# Side-chain substitutions in a minibinder against a Mesorhizobium DUF982 protein

The starting design is a 90-residue minibinder of strands and helices, modelled without a reliable position on its target, a DUF982 domain-containing protein from Mesorhizobium. All structures and binding effects described here are computed, and none is measured.

Target: MGAFSPLQIRLLDDKSISVSSICEAEQALLGQWPNKRAAVHRDACRLIAAAKDGTCNPAIAFAAFKAAAIEQRLLQPTSKSSALRMLNNVTKDLEA

Starting design: SLIISKIKIPFVFSLKDLDGNKGLMASYDVTAKDKNGKEIKFDADVIIYDSDDMELIADSEEHAKAVAKYFIKHGMSKDKLKSIMKSKLN

Backbone model:
């Protein structure tokens, strides 16, 4: 039922939550963030509210939420070491 | 293995983490086909920091690998990705 690929978010109270919708993003923004006064957190809140009102594209609002989570280091990595190595061609060193 | 058939133009954010590291994040809408030919859609994010560190984020390693292979196949270097991201900030 989520409209977006799920994000695994770990809040300061060590709660891990899966966020895949505008409603779930809104609830996550109310949780224990390192800095709720940061511009990115405030922008995410504003855009998420606008998406609920139908005045902002939900995809843009969700991406803003992702940016805020990444900026405050709440986004749990899902698949980064192997894919990143492919992009940087690091895997070629393993065949020597 | 997934083969990407379409990537939509990214939506781009500037970001600054808690340590003050600045960068750009591009969020892509991806359409791919799985091993059975079934179409699937997912989101993927690329972050390139001013330090040249890069992150590739997706909901699974399989999806991240598919995006990485697509970028490599199309010659998408870090510098080219940065240029695209800067042009899309507006």
């Amino acid at each position: 039922m989520g409209a977006f690929s799920p994000l695994q978010i770990r809040l300061l109270d060590d709660k891990s939550i899966s966020v895949s919708s505008i409603c779930e993003a809104e609830q996550a923004l109310l949780g224990q963030w390192p800095n709720k006064r940061a511009a990115v957190h405030r922008d995410a809140c504003r855009l998420i509210a606008a998406a609920k009102d139908g005045t902002c594209n939900p995809a843009i609002a969700f991406a803003a939420f992702k940016a805020a989570a990444i900026e405050q280091r709440l986004l749990q990595p899902t698949s980064k070491s192997s894919a990143l190595r492919m992009l940087n061609n690091v895997t070629k060193d393993l065949e020597a | 293995s997934l083969i990407i058939s379409k990537i939509k133009i990214p939506f781009v954010f500037s970001l600054k983490d808690l340590d003050g590291n600045k960068g750009l994040m591009a969020s892509y809408d991806v359409t791919a086909k799985d091993k059975n030919g079934k179409e699937i859609k997912f989101d993927a994010d690329v972050i390139i920091y001013d330090s040249d560190d890069m992150e590739l984020i997706a909901d699974s390693e399989e999806h991240a690998k598919a995006v990485a292979k697509y970028f490599i196949k199309h010659g998408m270097s870090k510098d080219k990705l940065k240029s695209i991201m800067k042009s899309k900030l507006n």

Each mutant is compared with the template, the best design so far. Residues belong to the binder unless marked as the target's.

## 1. K16Y+I57W+D79K

Aromatics replace K16 in strand 1 and I57 in strand 4, and D79 in helix 2 reverses charge. None has a known partner. The mutant scores below the template and finds no definite position either.

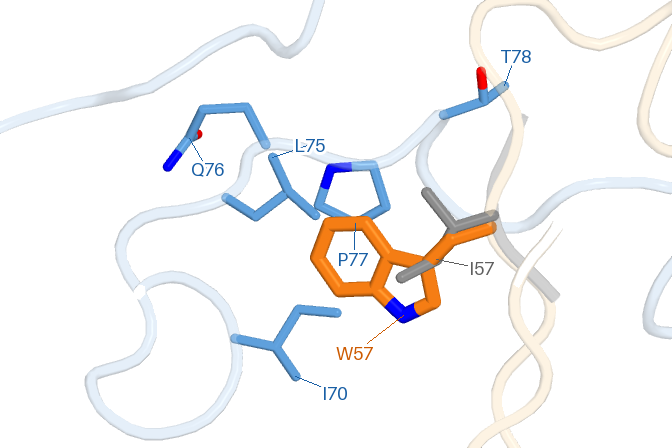
I57W near target I70, L75 and P77, with the old side chain gray, the new one orange and target residues blue. Here and below, any dashes link polar atoms that lie close in one sampled model; the text follows the consensus of the predictions, so the two can differ.

## 2. D43T+D59E+S60K

D43 in strand 3 loses its charge, while loop residues D59 and S60 lengthen, all without established contacts. The combination is predicted to destabilize the complex, whose arrangement stays uncertain.

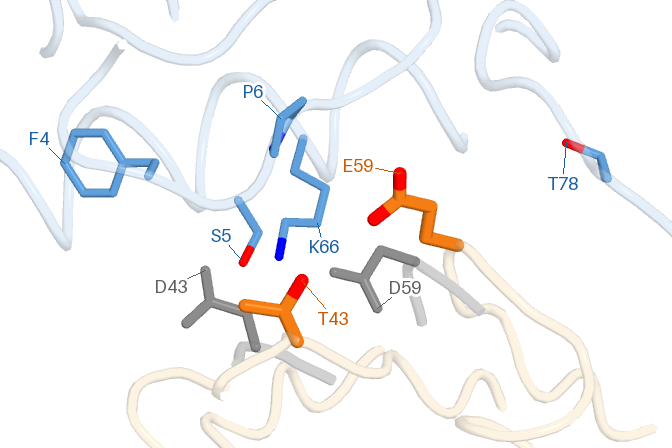
D43T and D59E with target F4, S5 and K66.

## 3. F13H+L15Q+F71Q

Three hydrophobic residues with no assigned partners, F13 and L15 in strand 1 and F71 in helix 1, become polar. This mutant scores below the template. No interface emerges, though lost nonpolar surface is a plausible cost.

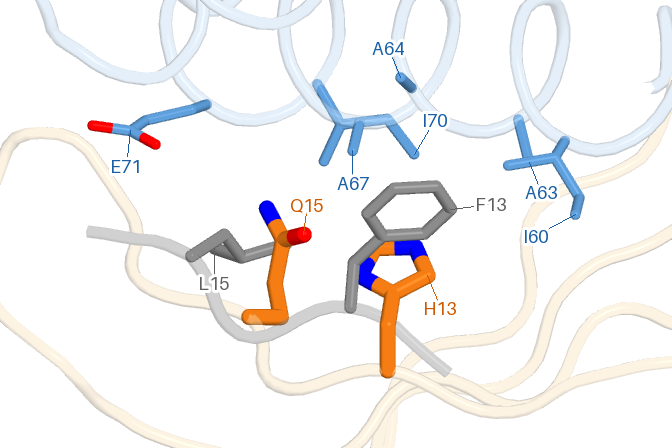
F13H and L15Q beside target A63, A64, A67 and I70.

## 4. F11Y+F13W+K65Q

F11 and F13 in strand 1 stay aromatic but grow, and K65 in helix 1 becomes neutral. Their contacts are undefined. The mutant scores about level with the template, which is kept, and the binder remains unplaced.

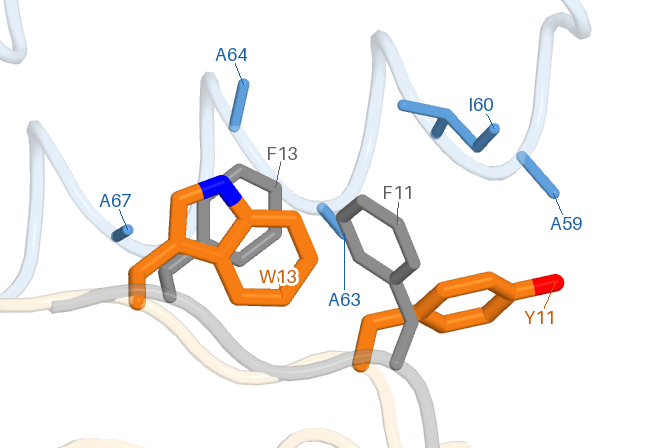
F11Y and F13W near target I60, A63 and A67.

## 5. S27V+S51N+D79E

S27 in strand 2 becomes hydrophobic, while loop residue S51 and D79 in helix 2 grow, all without known contacts. The result scores below the template, with no dependable geometry to explain why.

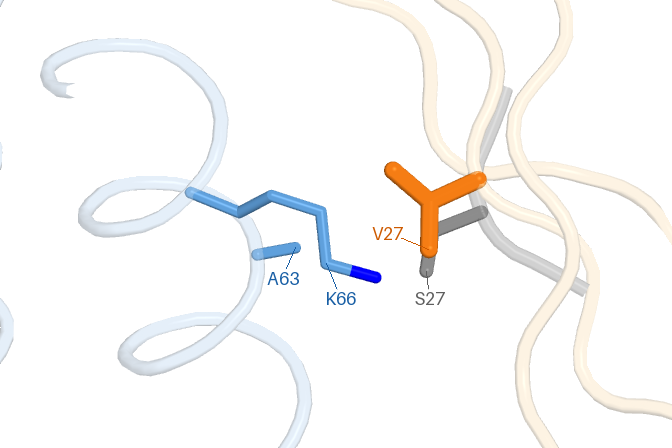
S27V beside target A63 and K66.

## 6. K16P+E61K+K65E

Proline replaces K16 in strand 1, and E61 and K65 exchange charges in helix 1. None has an identified partner. Destabilization of the complex is predicted, and placement remains unresolved. Proline lacks a backbone amide hydrogen and may disturb the strand.

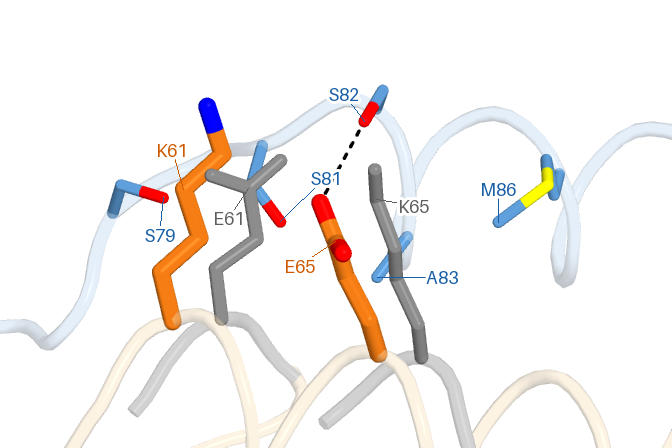
E61K and K65E near target S81, S82 and A83.

## 7. F11L+K16W+E61P

In strand 1, F11 shrinks and K16 becomes aromatic, while E61 in helix 1 becomes proline. Their contacts are unknown. The mutant scores below the template, and its uncertain docking leaves the cause open.

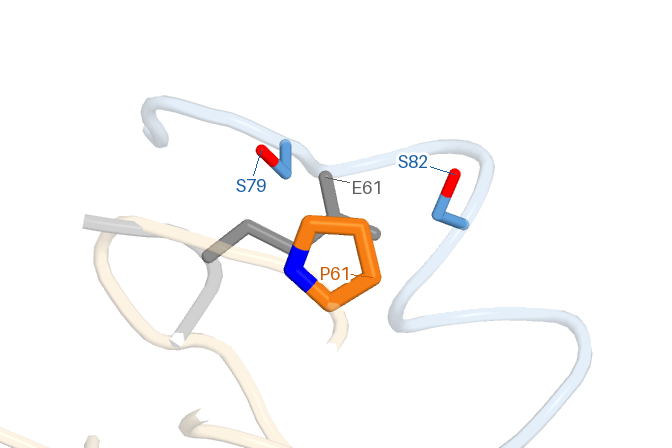
E61P beside target S79 and S82.

## 8. F11M+F42K+Y49F+I57A

Strand residues F11 and F42 lose their rings, Y49 its hydroxyl and I57 most of its side chain. None has a defined partner. Together these changes are predicted to destabilize the complex. No clear interface appears, and reduced hydrophobic bulk might weaken the fold itself.

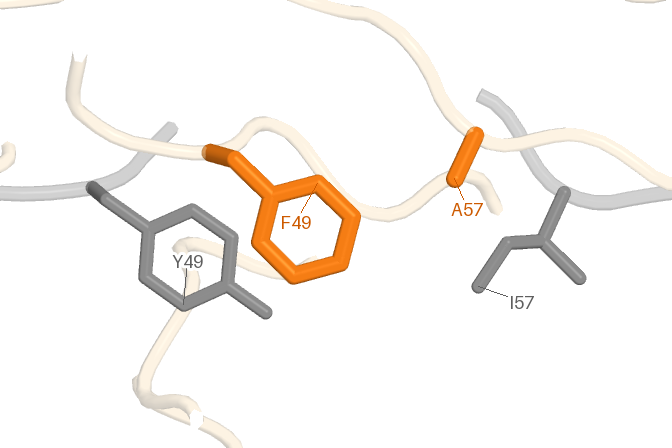
I57A and Y49F, with the old binder superimposed on the new pose and no target residue close enough to draw.

## 9. F11V+Y49M+K65L

Aliphatic side chains replace F11 in strand 1, Y49 in strand 3 and K65 in helix 1, whose contacts are undetermined. The mutant scores below the template and supplies no trustworthy contacts to interpret.

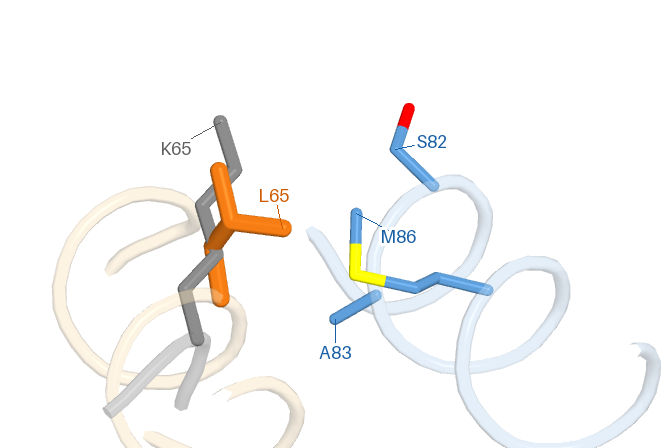
K65L near target S82, A83 and M86.

## 10. M54E+E61D+K78E

M54 in strand 4 and K78 in helix 2 become acidic, and E61 in helix 1 shortens, all without known partners. Predicted stability is essentially unchanged. The binder still has no settled position, and the template stays.

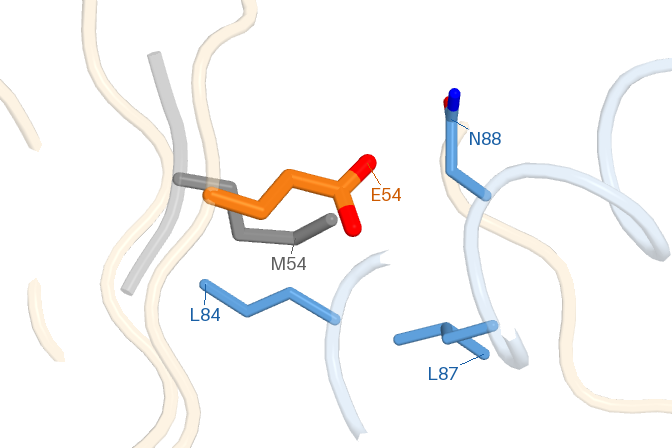
M54E beside target L84, L87 and N88.

## 11. P10L+I57W+K65E

P10 in strand 1 becomes leucine, I57 in strand 4 gains an indole ring, and K65 in helix 1 reverses charge. None has established contacts. The mutant scores above the template and replaces it.

The binder now takes a defined position. L10 rests against target A59 and I60, W57 lies on target I70, L75 and P77, and E65 grazes target A83. Covering two nonpolar patches plausibly anchors it. However, I57W and K65E also appeared in mutants 1 and 6, which scored below the starting design, and P10L is never tested alone, so credit belongs to the combination.

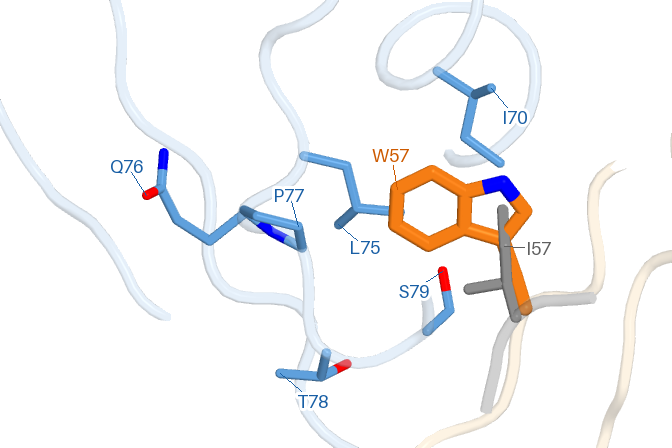
I57W among target I70, L75 and P77.

## 12. K16Y+L18K+A26I

K16 in strand 1 hydrogen-bonds through its backbone to target E71, and loop residue L18 contacts target P34 and Q72. A26 in strand 2 has no persistent partner. The substitutions are predicted to stabilize the complex greatly, and all pass into the template.

Y16 only brushes target E71, K18 only brushes target R73, and I26 stays off the interface. L15 shifts from target A67 to target I70 and E71, while D17 loses its salt bridge with target R73. These contacts do not explain so large a gain. Tyrosine and isoleucine both favor strands and might steady the binder's sheet.

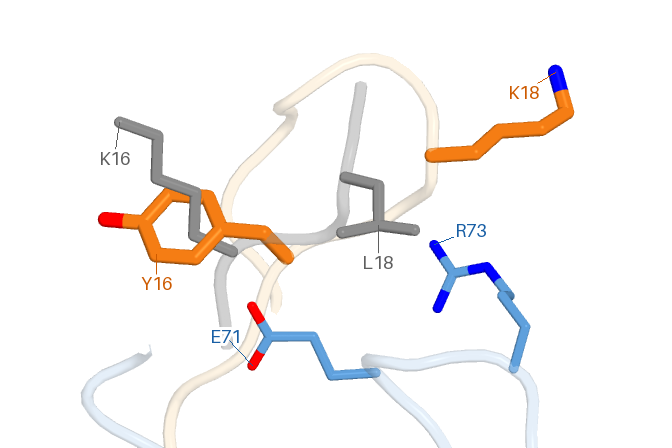
K16Y and L18K near target E71 and R73, with the old binder superimposed on the new pose.

## 13. D17N+L56Y+E65N

D17 in strand 1 now lacks a steady partner, L56 in strand 4 sits against target A83 and L84, and E65 in helix 1 skims target A83 and M86. The mutant scores below the template.

N17 grazes target R73, Y56 forms a backbone-to-backbone hydrogen bond with target S81, and N65 also hydrogen-bonds to that serine. E55 and W57 reach target K80, and L15 returns from target I70 to A67. Meanwhile M54 leaves target L87, and E61 loses its bond to the target A83 backbone. The new polar contacts apparently cannot repay the lost nonpolar packing.

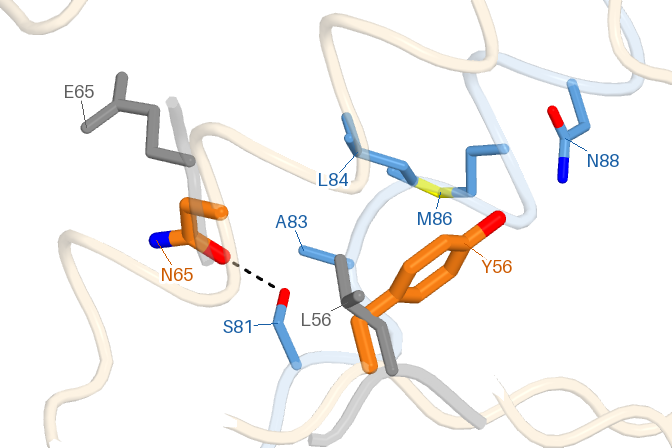
L56Y and E65N near target S81, A83 and L84.

## 14. M25W+L56T+D59T

M25 in strand 2 lies against target A67, L56 covers target A83 and L84, and loop residue D59 touches and hydrogen-bonds to target S5. Strong destabilization of the complex is predicted.

The binder no longer docks reliably. Tryptophan may crowd target A67, while the threonines may sacrifice hydrophobic cover and a hydrogen bond, but these effects cannot be separated.

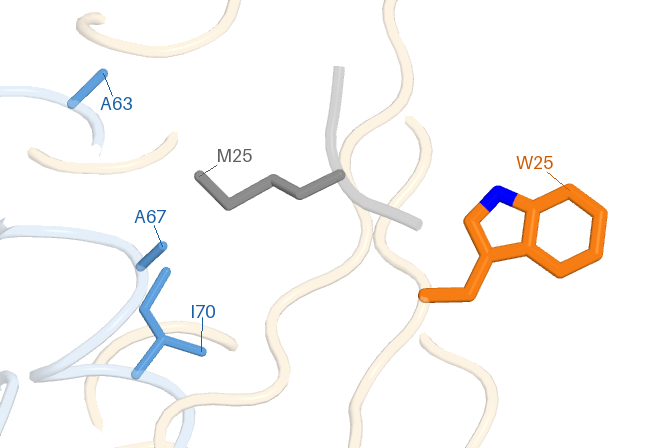
M25W near target A63, A67 and I70, with the mutant superimposed on the template's pose.

## 15. F13Y+F71P+S77T

F13 in strand 1 covers target A63, A64 and A67. F71 in helix 1 meets target L87, and loop residue S77 meets target L94. This mutant scores below the template.

Y13 turns toward target V40 and D43, hydrogen-bonding to the latter, while F11 takes over target A63 and A64 and L15 moves to target A67. P71 has no lasting contact, T77 grazes target E95, and D59 and E61 each lose a contact. The hydroxyl may draw the ring off the alanines, and proline probably disturbs helix 1.

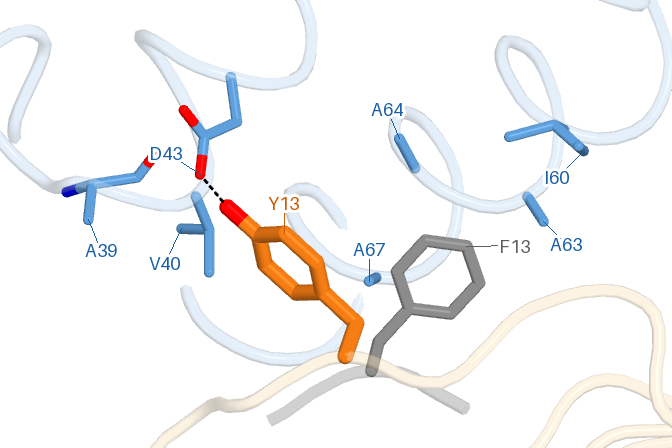
F13Y with target V40, D43, A63, A64 and A67.

## 16. F13M+S27N+E55L+E61D

F13 covers the three target alanines, S27 in strand 2 brushes target A63, and E55 in strand 4 brushes target I70 and L84. E61 in helix 1 rests on target S81 and hydrogen-bonds to target S82 and the backbone of target S82 and A83. The mutant scores far below the template.

Its placement becomes uncertain. Methionine lacks the broad face of F13, and aspartate may be too short to preserve the E61 bonds, though neither effect is isolated.

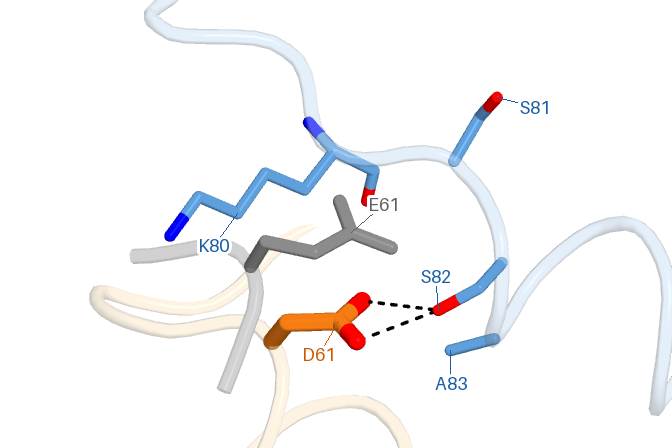
E61D beside target S81, S82 and A83.

## 17. L10K+S14G+E55D

In strand 1, L10 contacts target A59 and S14 grazes target V40. E55 lightly touches target I70 and L84. The changes are predicted to destabilize the complex severely.

D55 meets target I70 and forms a salt bridge with target R73, but K10 and G14 hold no steady contacts. F13 leaves target A67, and E61 loses its bond to the target A83 backbone. A charge facing nonpolar surface and a flexible glycine probably loosen strand 1 more than the salt bridge can offset.

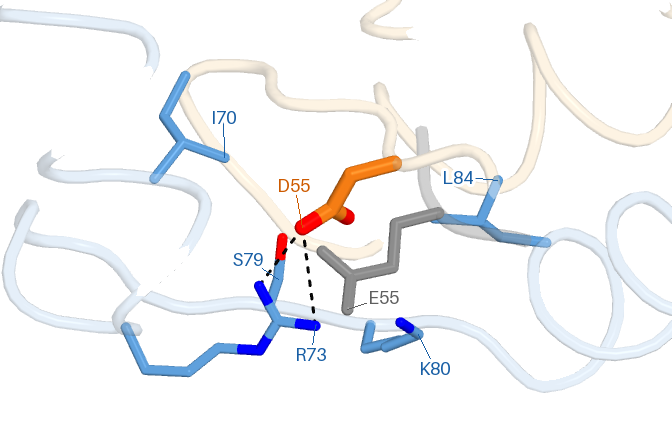
E55D near target I70, R73 and L84.

## 18. F13K+L15P+E61K

In strand 1, F13 covers the target alanines and L15 contacts target I70 and E71. E61 bonds to target S82 and A83. The mutant falls far below the template in score.

No dependable interface remains. Lysine suits neither a nonpolar patch nor the hydrogen-bond acceptor role of E61, and proline may distort the strand, so each substitution could contribute.

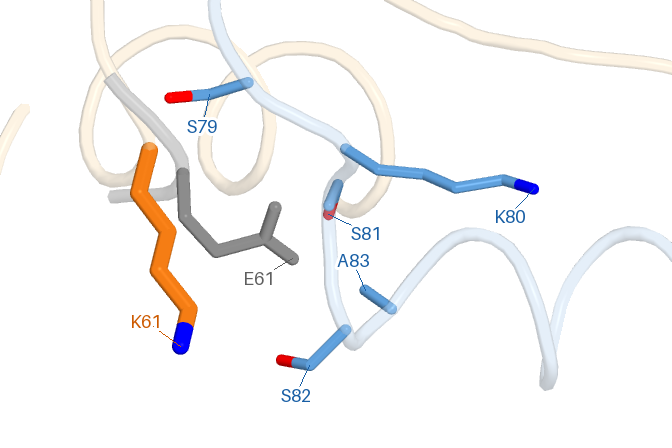
E61K beside target S81, S82 and A83.

## 19. F11A+S14I+I47V+D79K

In strand 1, F11 contacts target I60 and S14 grazes target V40. I47 in strand 3 meets target I70, while D79 in helix 2 has no steady partner. The substitutions are predicted to stabilize the complex and are all retained.

A11 and I14 only brush target I60 and V40, respectively, and V47 leaves the interface. L15 regains target A67, the K79 backbone hydrogen-bonds to target E95, and K78 bonds to target N88. Smaller side chains may let the sheet settle while helix 2 engages, but no single cause is established.

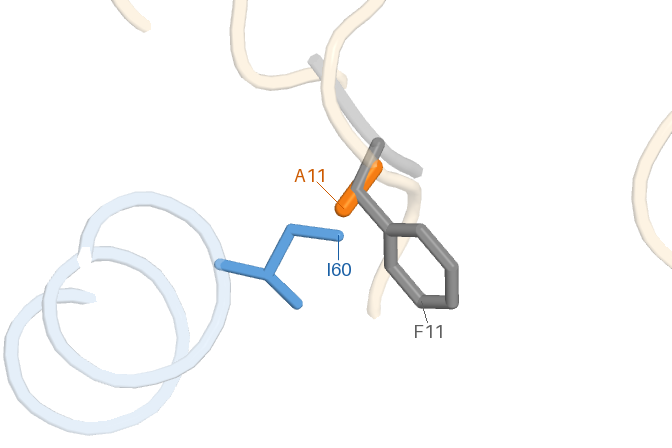
F11A beside target I60.

## The resulting design and what the target favors

Mutant 19, which accumulates the substitutions of mutants 11, 12 and 19, is the best overall. It scores far above the starting design and has a confidently predicted interface.

Final design: SLIISKIKILAVFILYDKDGNKGLMISYDVTAKDKNGKEIKFDADVVIYDSDDMELWADSEEHAEAVAKYFIKHGMSKKKLKSIMKSKLN

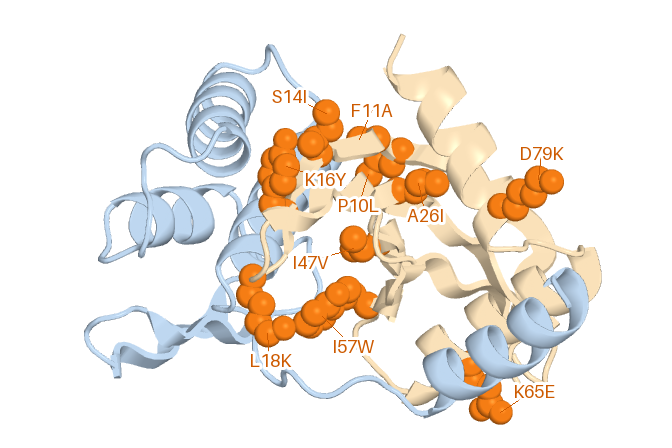
The final complex, with the target pale blue, the binder pale orange and side chains differing from the start as orange spheres.

The predictions favor hydrophobic cover of two helical regions of the target. In the first, L10 meets target A59 and I60, the F13 ring spans target A63, A64 and A67, and L15 and M25 join it at target A67. The large aromatic W57 covers target I70 and L75. In the second, nonpolar M54, L56, A68, F71 and I72 share target A83, L84, M86, L87 and V90.

Polar contacts complete the modelled interface. Glutamate at position 61 bonds to target S82 and A83, probably capping their helix, and D59 bonds to target S5. Acidic D45, D53 and E55 pair with target K66, K80 and R73, respectively. K78 reaches target N88, while the Y16 and K79 backbones bond to target E71 and E95.

The predictions disfavor charge at positions 10 and 13, proline at 15 or 71, replacement of L56 or E61, and trading nonpolar packing for extra polar bonds. Bulk appears dispensable at 11 and 47. Because every mutant combines substitutions, these preferences remain inferences.